# Fitting a minibinder to a strand edge and its neighboring helix

The exposed edge of a β-strand offers backbone hydrogen bonds, but a binder can use them only if its side chains also fit the surrounding surface. On this target, an acyl-CoA thioesterase from a Gemmatimonadota bacterium, such a strand lay beside a loop and helix that mixed hydrophobic, polar and charged groups. The problem was to cover the greasy parts without leaving buried polar groups unpaired.

Target sequence: MGVAYHTHYLVWCEVARTDHMRRRGVTYRELEGQGLRLAVVEASVRYRQPARYDDLLSVRCWVREVASRRVVFGYAIDRPADGTLLATAQTALIALDGGHHMSSIPDVVRSRLGAVPDPVRL

Starting minibinder, 88 residues: GNYIARIRQKPLDENASSSSSSGPPLWEVILISLDDDDDEEVDEENALKKTMSFVKPPGMSEQEFLFRLQLKLEDLIDEFEEELEEAQ

Backbone model:
């Protein structure tokens, strides 16, 4: 019991990223309709404290960087019950076209994904 | 203890014997032990670390890949913790 401190953070980060993008008017469905996909090429996770098996978790997501072909997201994984920061993470994604070649992120998409300073240290 | 996992898709390997530049992507995971509860940047040259590499299967969805990657991280951390205990 209590050995689930390496939970599915990267999967939950993907959910949080998708939601964050949707709230900013960017959906994967619309990108796919334009022949574009965002794919993860780098990630990191800093494990600060283990989660317990049945902890409820919250994931915060923000945009760290936006460039012509690349976007970097940051994440904080918290336990809301006591406010503990369990982990932080980041993912770097690139834009790919239908032929799986690197492509530019449309200007309108980049403008919607405004970068902010990190609210926590990653 | 505190750990950082760095995961990246490596560039295509130039020394492939087939001279092809389009082989399946190789992924690398580097697990780094943090010395203390210090929040400063990790000194990777002097940090204890453990690495693994693997190929992402063609056709696997991003979500399934991340799930399997998470399971591999769990195993890697368990192995690393055992190694750290033996080093004491």
């Amino acid at each position: 019991m209590g050995v689930a401190y390496h939970t599915h953070y990267l999967v939950w980060c993907e959910v949080a990223r998708t939601d964050h993008m949707r709230r900013r008017g960017v959906t994967y469905r619309e990108l796919e309709g334009q022949g574009l996909r965002l794919a993860v090429v780098e990630a990191s996770v800093r494990y600060r404290q283990p989660a317990r098996y049945d902890d409820l978790l919250s994931v915060r997501c923000w945009v760290r960087e936006v460039a012509s072909r690349r976007v970097v997201f940051g994440y904080a994984i918290d336990r809301p019950a006591d406010g503990t920061l369990l982990a932080t993470a980041q993912t770097a994604l690139i834009a790919l076209d239908g032929g799986h070649h690197m492509s530019s992120i449309p200007d309108v998409v980049r403008s919607r994904l405004g970068a902010v300073p990190d609210p926590v240290r990653l | 203890g505190n750990y950082i996992a760095r995961i990246r898709q490596k560039p295509l390997d130039e020394n492939a014997s087939s001279s092809s530049s389009s082989g399946p992507p190789l992924w690398e995971v580097i697990l780094i032990s943090l010395d203390d509860d210090d929040d400063e940047e990790v000194d990777e040259e002097n940090a204890l670390k453990k690495t693994m590499s693997f190929v992402k299967p063609p056709g696997m969805s991003e979500q399934e890949f991340l799930f399997r990657l998470q399971l591999k991280l769990e195993d890697l951390i368990d192995e690393f913790e055992e190694e750290l205990e033996e080093a004491q």

All structures and binding outcomes here were predicted from modeled complexes, and none was measured.

At the start, binder residues Y3, A5, I7 and Q9, on the first strand, paired through their backbones with target Y47, V45, A43 and V41. The binder's first helix lay against the target's loop and helix between Y5 and E14.

## 1. L34A and Q70R

L34A with Q70R was evaluated for its effect on binding, and the prediction was strongly unfavorable. Binder loop residue L34 had rested against target R46, while Q70, on the binder's helix, had hydrogen-bonded to the backbone of target T7 and L10. The mutant could not be placed reliably, so its contacts were unknown, and neither edit could be blamed alone.

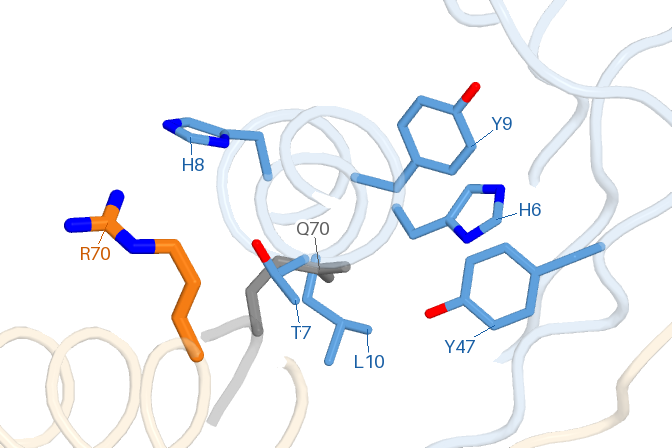
Q70R near target T7, H8 and L10, with the old side chain gray, the new one orange and target residues blue. The close-ups each come from a single predicted structure, whose polar contacts are dashed; the text goes by what most predictions agree on, which may be fewer bonds.

## 2. Q63Y

Q63Y in the binder's helix was predicted to leave binding about as it was. Glutamine had grazed target E14, whereas tyrosine leaned against it. Binder R6 gained a salt bridge to target E42, but binder I7, L66 and L69 lost packing. These changes may have canceled out, and the edit was not kept.

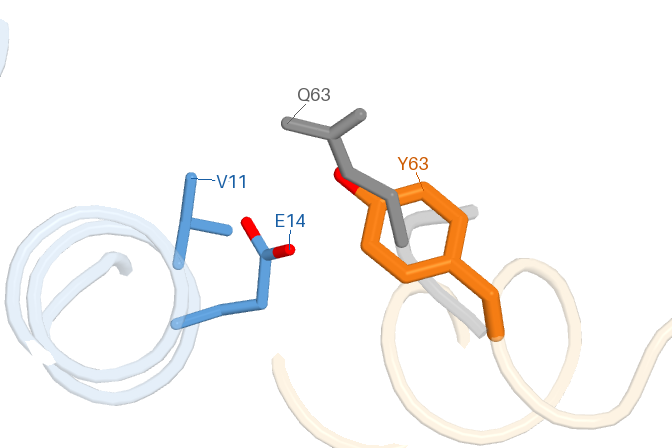
Q63Y beside target V11 and E14.

## 3. A5M

With A5M, modeled target engagement fell below that of the best design so far. Methionine kept this strand position's backbone bond to target V45 and added packing against target L10, V45 and Y47. However, binder I7 and L69 lost their packing on target A43 and L10. The larger side chain may have made its contacts at its neighbors' expense.

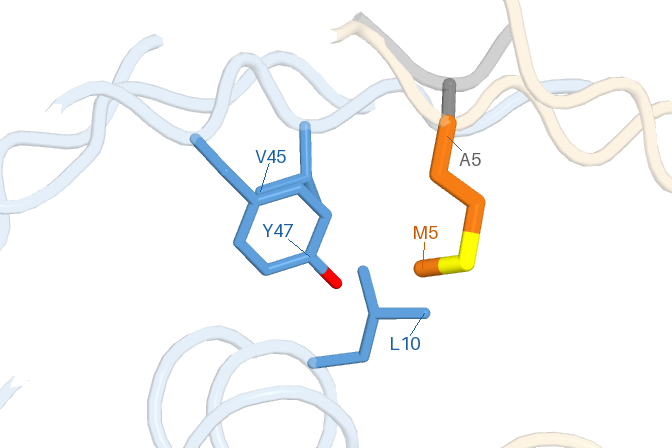
A5M with target L10, V45 and Y47.

## 4. I7Y

The computed verdict on I7Y was strongly unfavorable for binding. Isoleucine had met target A43 through both backbone and side chain. No dependable arrangement emerged for the mutant; one possibility is that a bulky aromatic ring could not fit beside the paired strands.

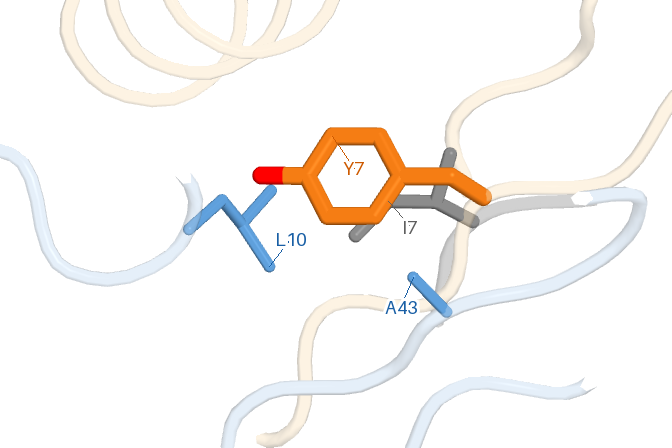
I7Y near target L10 and A43.

## 5. L69M

L69M in the binder's helix was expected to weaken binding. Leucine had sat against target L10, but methionine found no lasting contact, and binder I7 lost its packing with target A43. Although both side chains are hydrophobic, branched leucine probably matched this surface better than flexible methionine.

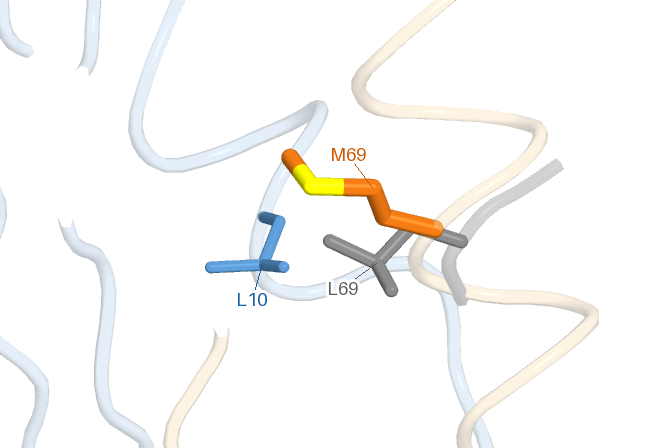
L69M beside target L10.

## 6. F67Y and Q70R

Together, F67Y and Q70R reduced predicted engagement relative to the best design so far. On the binder's helix, F67 had covered target H8 and V11, whereas tyrosine made no consistent contact. Binder R70 still touched target T7 and H8 but lacked glutamine's hydrogen bonds to the target backbone. Either loss could have mattered.

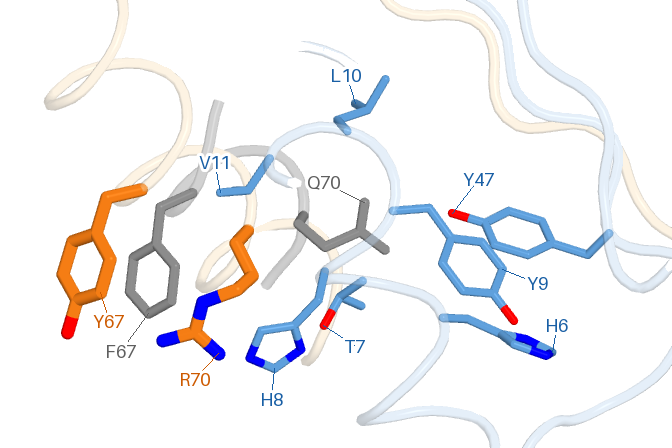
Q70R and F67Y with target T7, H8, L10 and V11.

## 7. I77V

I77V was assessed next, and the binding prediction was unfavorable. Farther along the binder's helix, isoleucine had reached target Y5, H6 and Y47. Valine, one carbon smaller, held none of these steadily, suggesting that it was too short to span the gap.

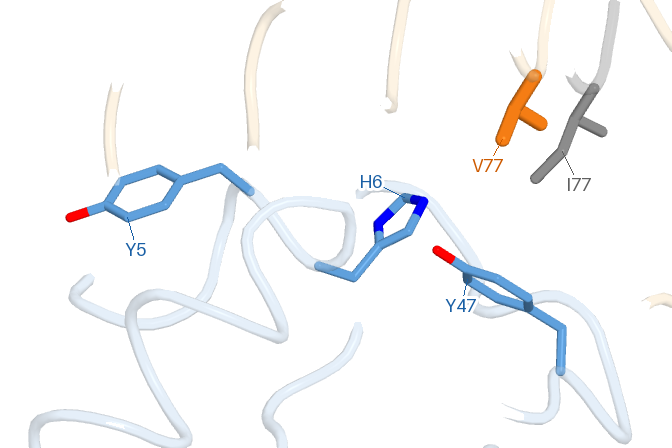
I77V facing target Y5, H6 and Y47.

## 8. I7L

I7L in the binder's first strand weakened modeled binding. Leucine retained both the backbone bond and the packing with target A43, so the contacts did not explain the result. Isoleucine's general preference for β-strands may have contributed.

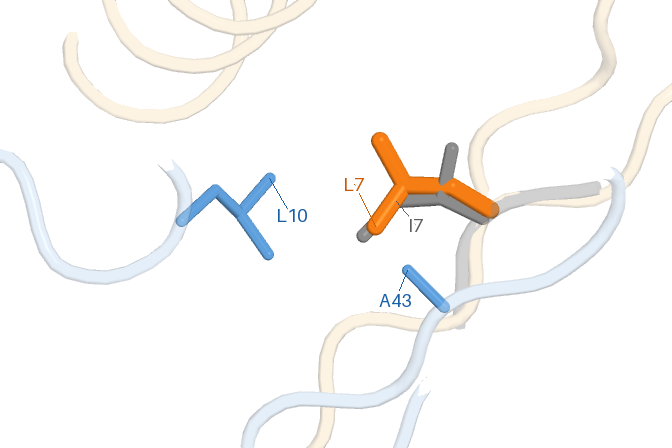
I7L alongside target L10 and A43.

## 9. I77Q

With I77Q, predicted engagement improved over the best design so far, which was still the starting sequence. Glutamine gave up isoleucine's contact with target Y5 but stayed against target H6 and Y47, adding a hydrogen bond to Y47. Binder E81 also gained a hydrogen bond to target H6.

Histidine and tyrosine combine flat rings with polar atoms. Glutamine plausibly suited them by offering the reach that valine lacked and an amide able to hydrogen-bond. I77Q was carried forward.

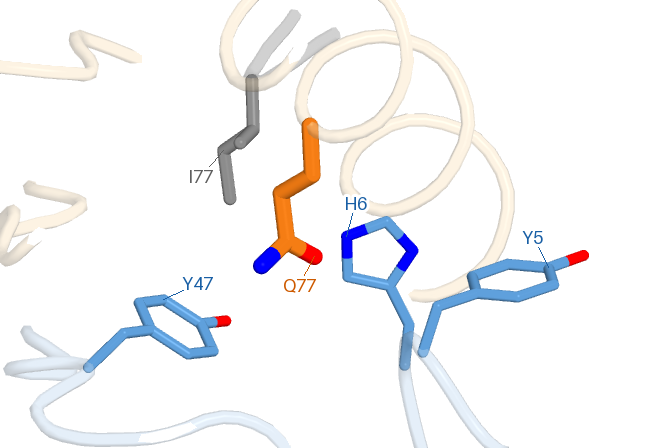
I77Q with target Y5, H6 and Y47.

## 10. A5L and Q70R

A5L and Q70R were evaluated on the I77Q design, and the binding prediction was strongly unfavorable. Leucine kept alanine's backbone bond to target V45 and reached target H6. Arginine only brushed target A4, T7 and H8, losing glutamine's bonds to the backbone. The binder also shifted on the target, suggesting that one or both larger residues were hard to accommodate.

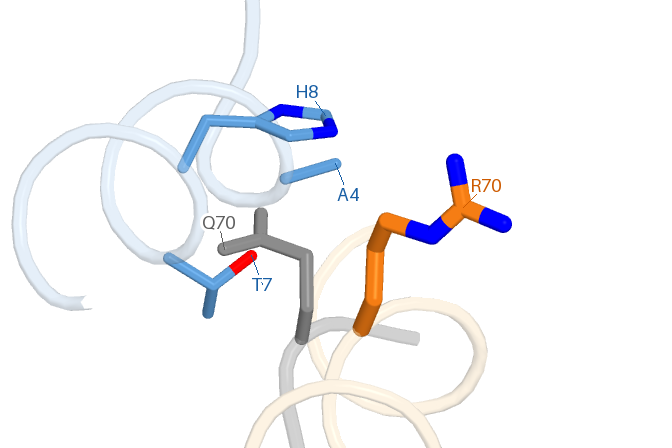
Q70R near target A4, T7 and H8, with the old binder superimposed on the new pose.

## 11. I4V and Q70R

I4V and Q70R in the binder were predicted to weaken binding greatly. Valine preserved the strand's contact with target R46. Arginine lay against target T7 and H8, without glutamine's hydrogen bonds or its packing on target L10 and V11. This pointed toward Q70R, although the edit was not tested alone.

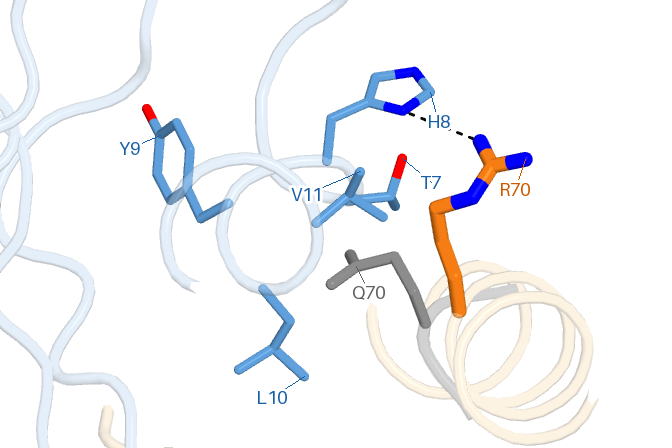
Q70R beside target residues T7 through V11.

## 12. G1Q and Q70R

With G1Q and Q70R, computed engagement fell far below that of the best design so far. The binder's first residue skimmed target Y47 both before and after. Binder R70 touched target H8 and V11 but again made no bonds to the backbone. Glutamine's amide can both donate and accept hydrogen bonds, a role that arginine's longer, donor-only side chain probably could not fill.

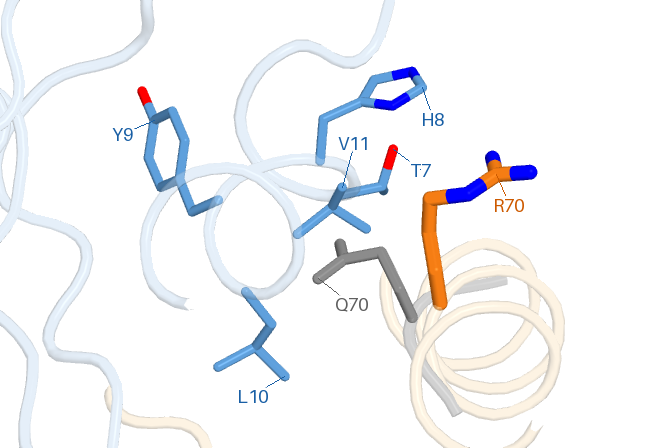
Q70R with target T7, H8, L10 and V11.

## 13. Y3F

For Y3F, the predicted effect on binding was strongly unfavorable. Removing the hydroxyl preserved this strand residue's backbone bond to target Y47 but ended its packing there. Binder L34, Q70 and Q77 also lost packing elsewhere. The hydroxyl may have helped position the ring, though no hydrogen bond from it to the target was seen.

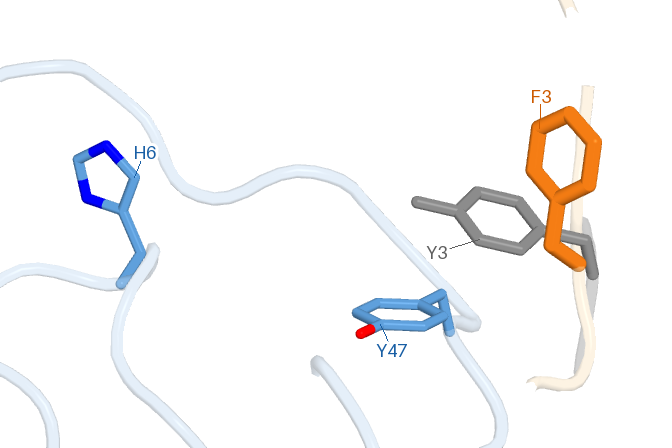
Y3F near target H6 and Y47.

## 14. I7V and L66V

I7V and L66V in the binder were expected to weaken binding substantially. On the strand, V7 kept the backbone bond to target A43 but lost isoleucine's packing. On the helix, V66 stayed against target E14 and added target L10, while binder L69 lost its contact with that leucine. Shortening both side chains may have loosened the fit, but their effects could not be separated.

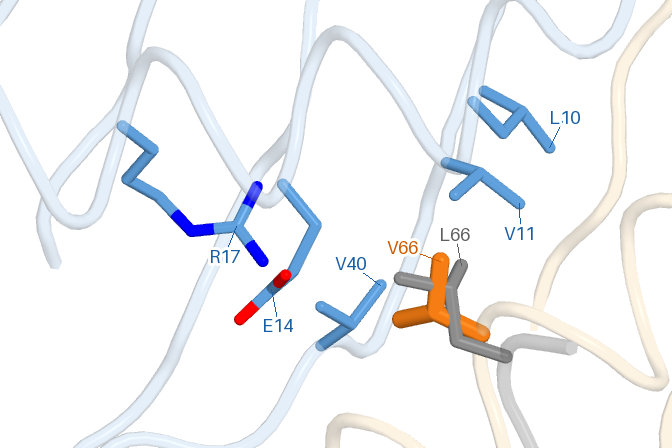
L66V with target L10, E14 and V40.

## 15. G1Q and R8F

G1Q with R8F raised predicted engagement above that of the best design so far. Binder Q1 lightly brushed target Y47 and R48, where glycine had brushed only Y47. On the binder's strand, F8 had just glancing contact with target V41 and E42, as arginine had. These contacts did not explain the gain, and neither edit could take sole credit. Both were carried forward.

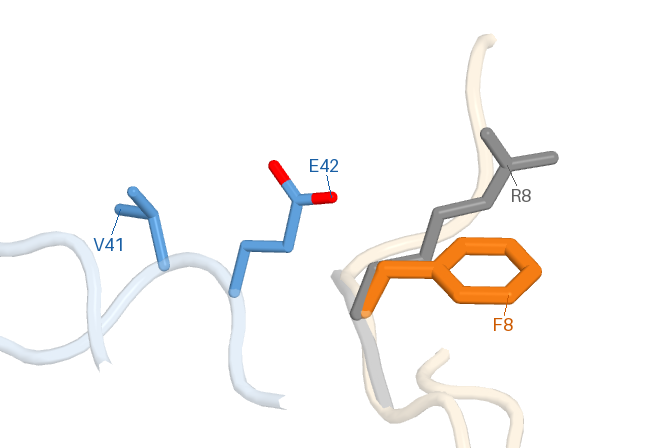
R8F beside target V41 and E42.

## 16. D78L

D78L was evaluated for its effect on binding, and the prediction was neutral. Aspartate on the binder's helix had hydrogen-bonded to target H6, whereas leucine rested against it. Histidine can support either interaction, so the exchange may have been even. The edit was not kept.

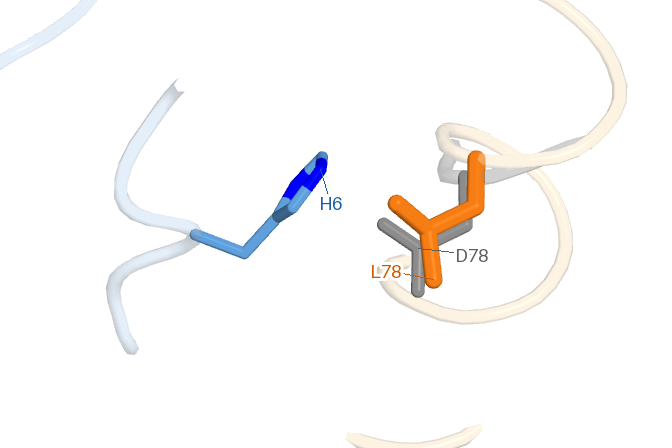
D78L next to target H6.

## The final design and what the target favored

The best design overall carried G1Q, R8F and I77Q. Its interface was modeled with confidence, and its predicted binding was far better than the starting design's.

Final sequence: QNYIARIFQKPLDENASSSSSSGPPLWEVILISLDDDDDEEVDEENALKKTMSFVKPPGMSEQEFLFRLQLKLEDLQDEFEEELEEAQ

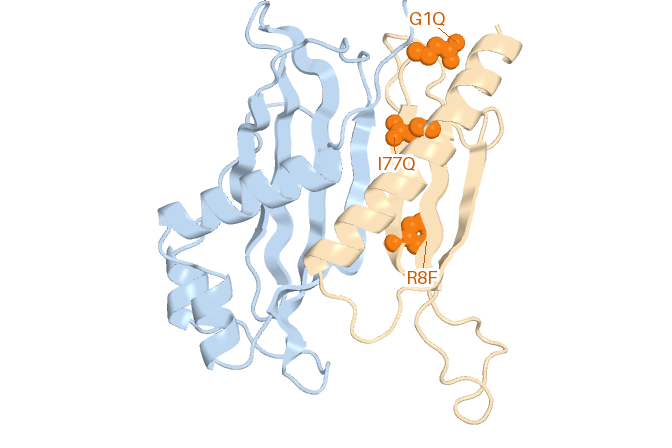
The whole final complex, with the target pale blue, the binder pale orange and side chains that differ from the start as orange spheres.

The predictions favored a binder strand paired with target A43, V45 and Y47. Along that binder strand, they preferred tyrosine at position 3, small alanine at 5 and isoleucine at 7. Binder I4 and L34 added nonpolar packing against target R46, and binder W27 covered target V41.

On the binder's helix, the favored design set L69 and L73 against target L10, and L66 against target E14 and V40. Glutamine was preferred at binder position 70, bonding to the backbone of target T7 and L10, and at 77, bonding to target Y47. Acidic binder residues E74, D78 and E81 met target H8 or H6, although position 78 also tolerated leucine. Binder E40 and E62 formed salt bridges with target R121 and R37, respectively.

The predictions argued against Y3F, A5M, L69M, I77V and replacing binder I7. Every mutant containing Q70R also fared worse, though always with a second edit. Overall, they favored preserving the close fit and giving polar target groups suitable partners, since even conservative swaps often cost predicted binding.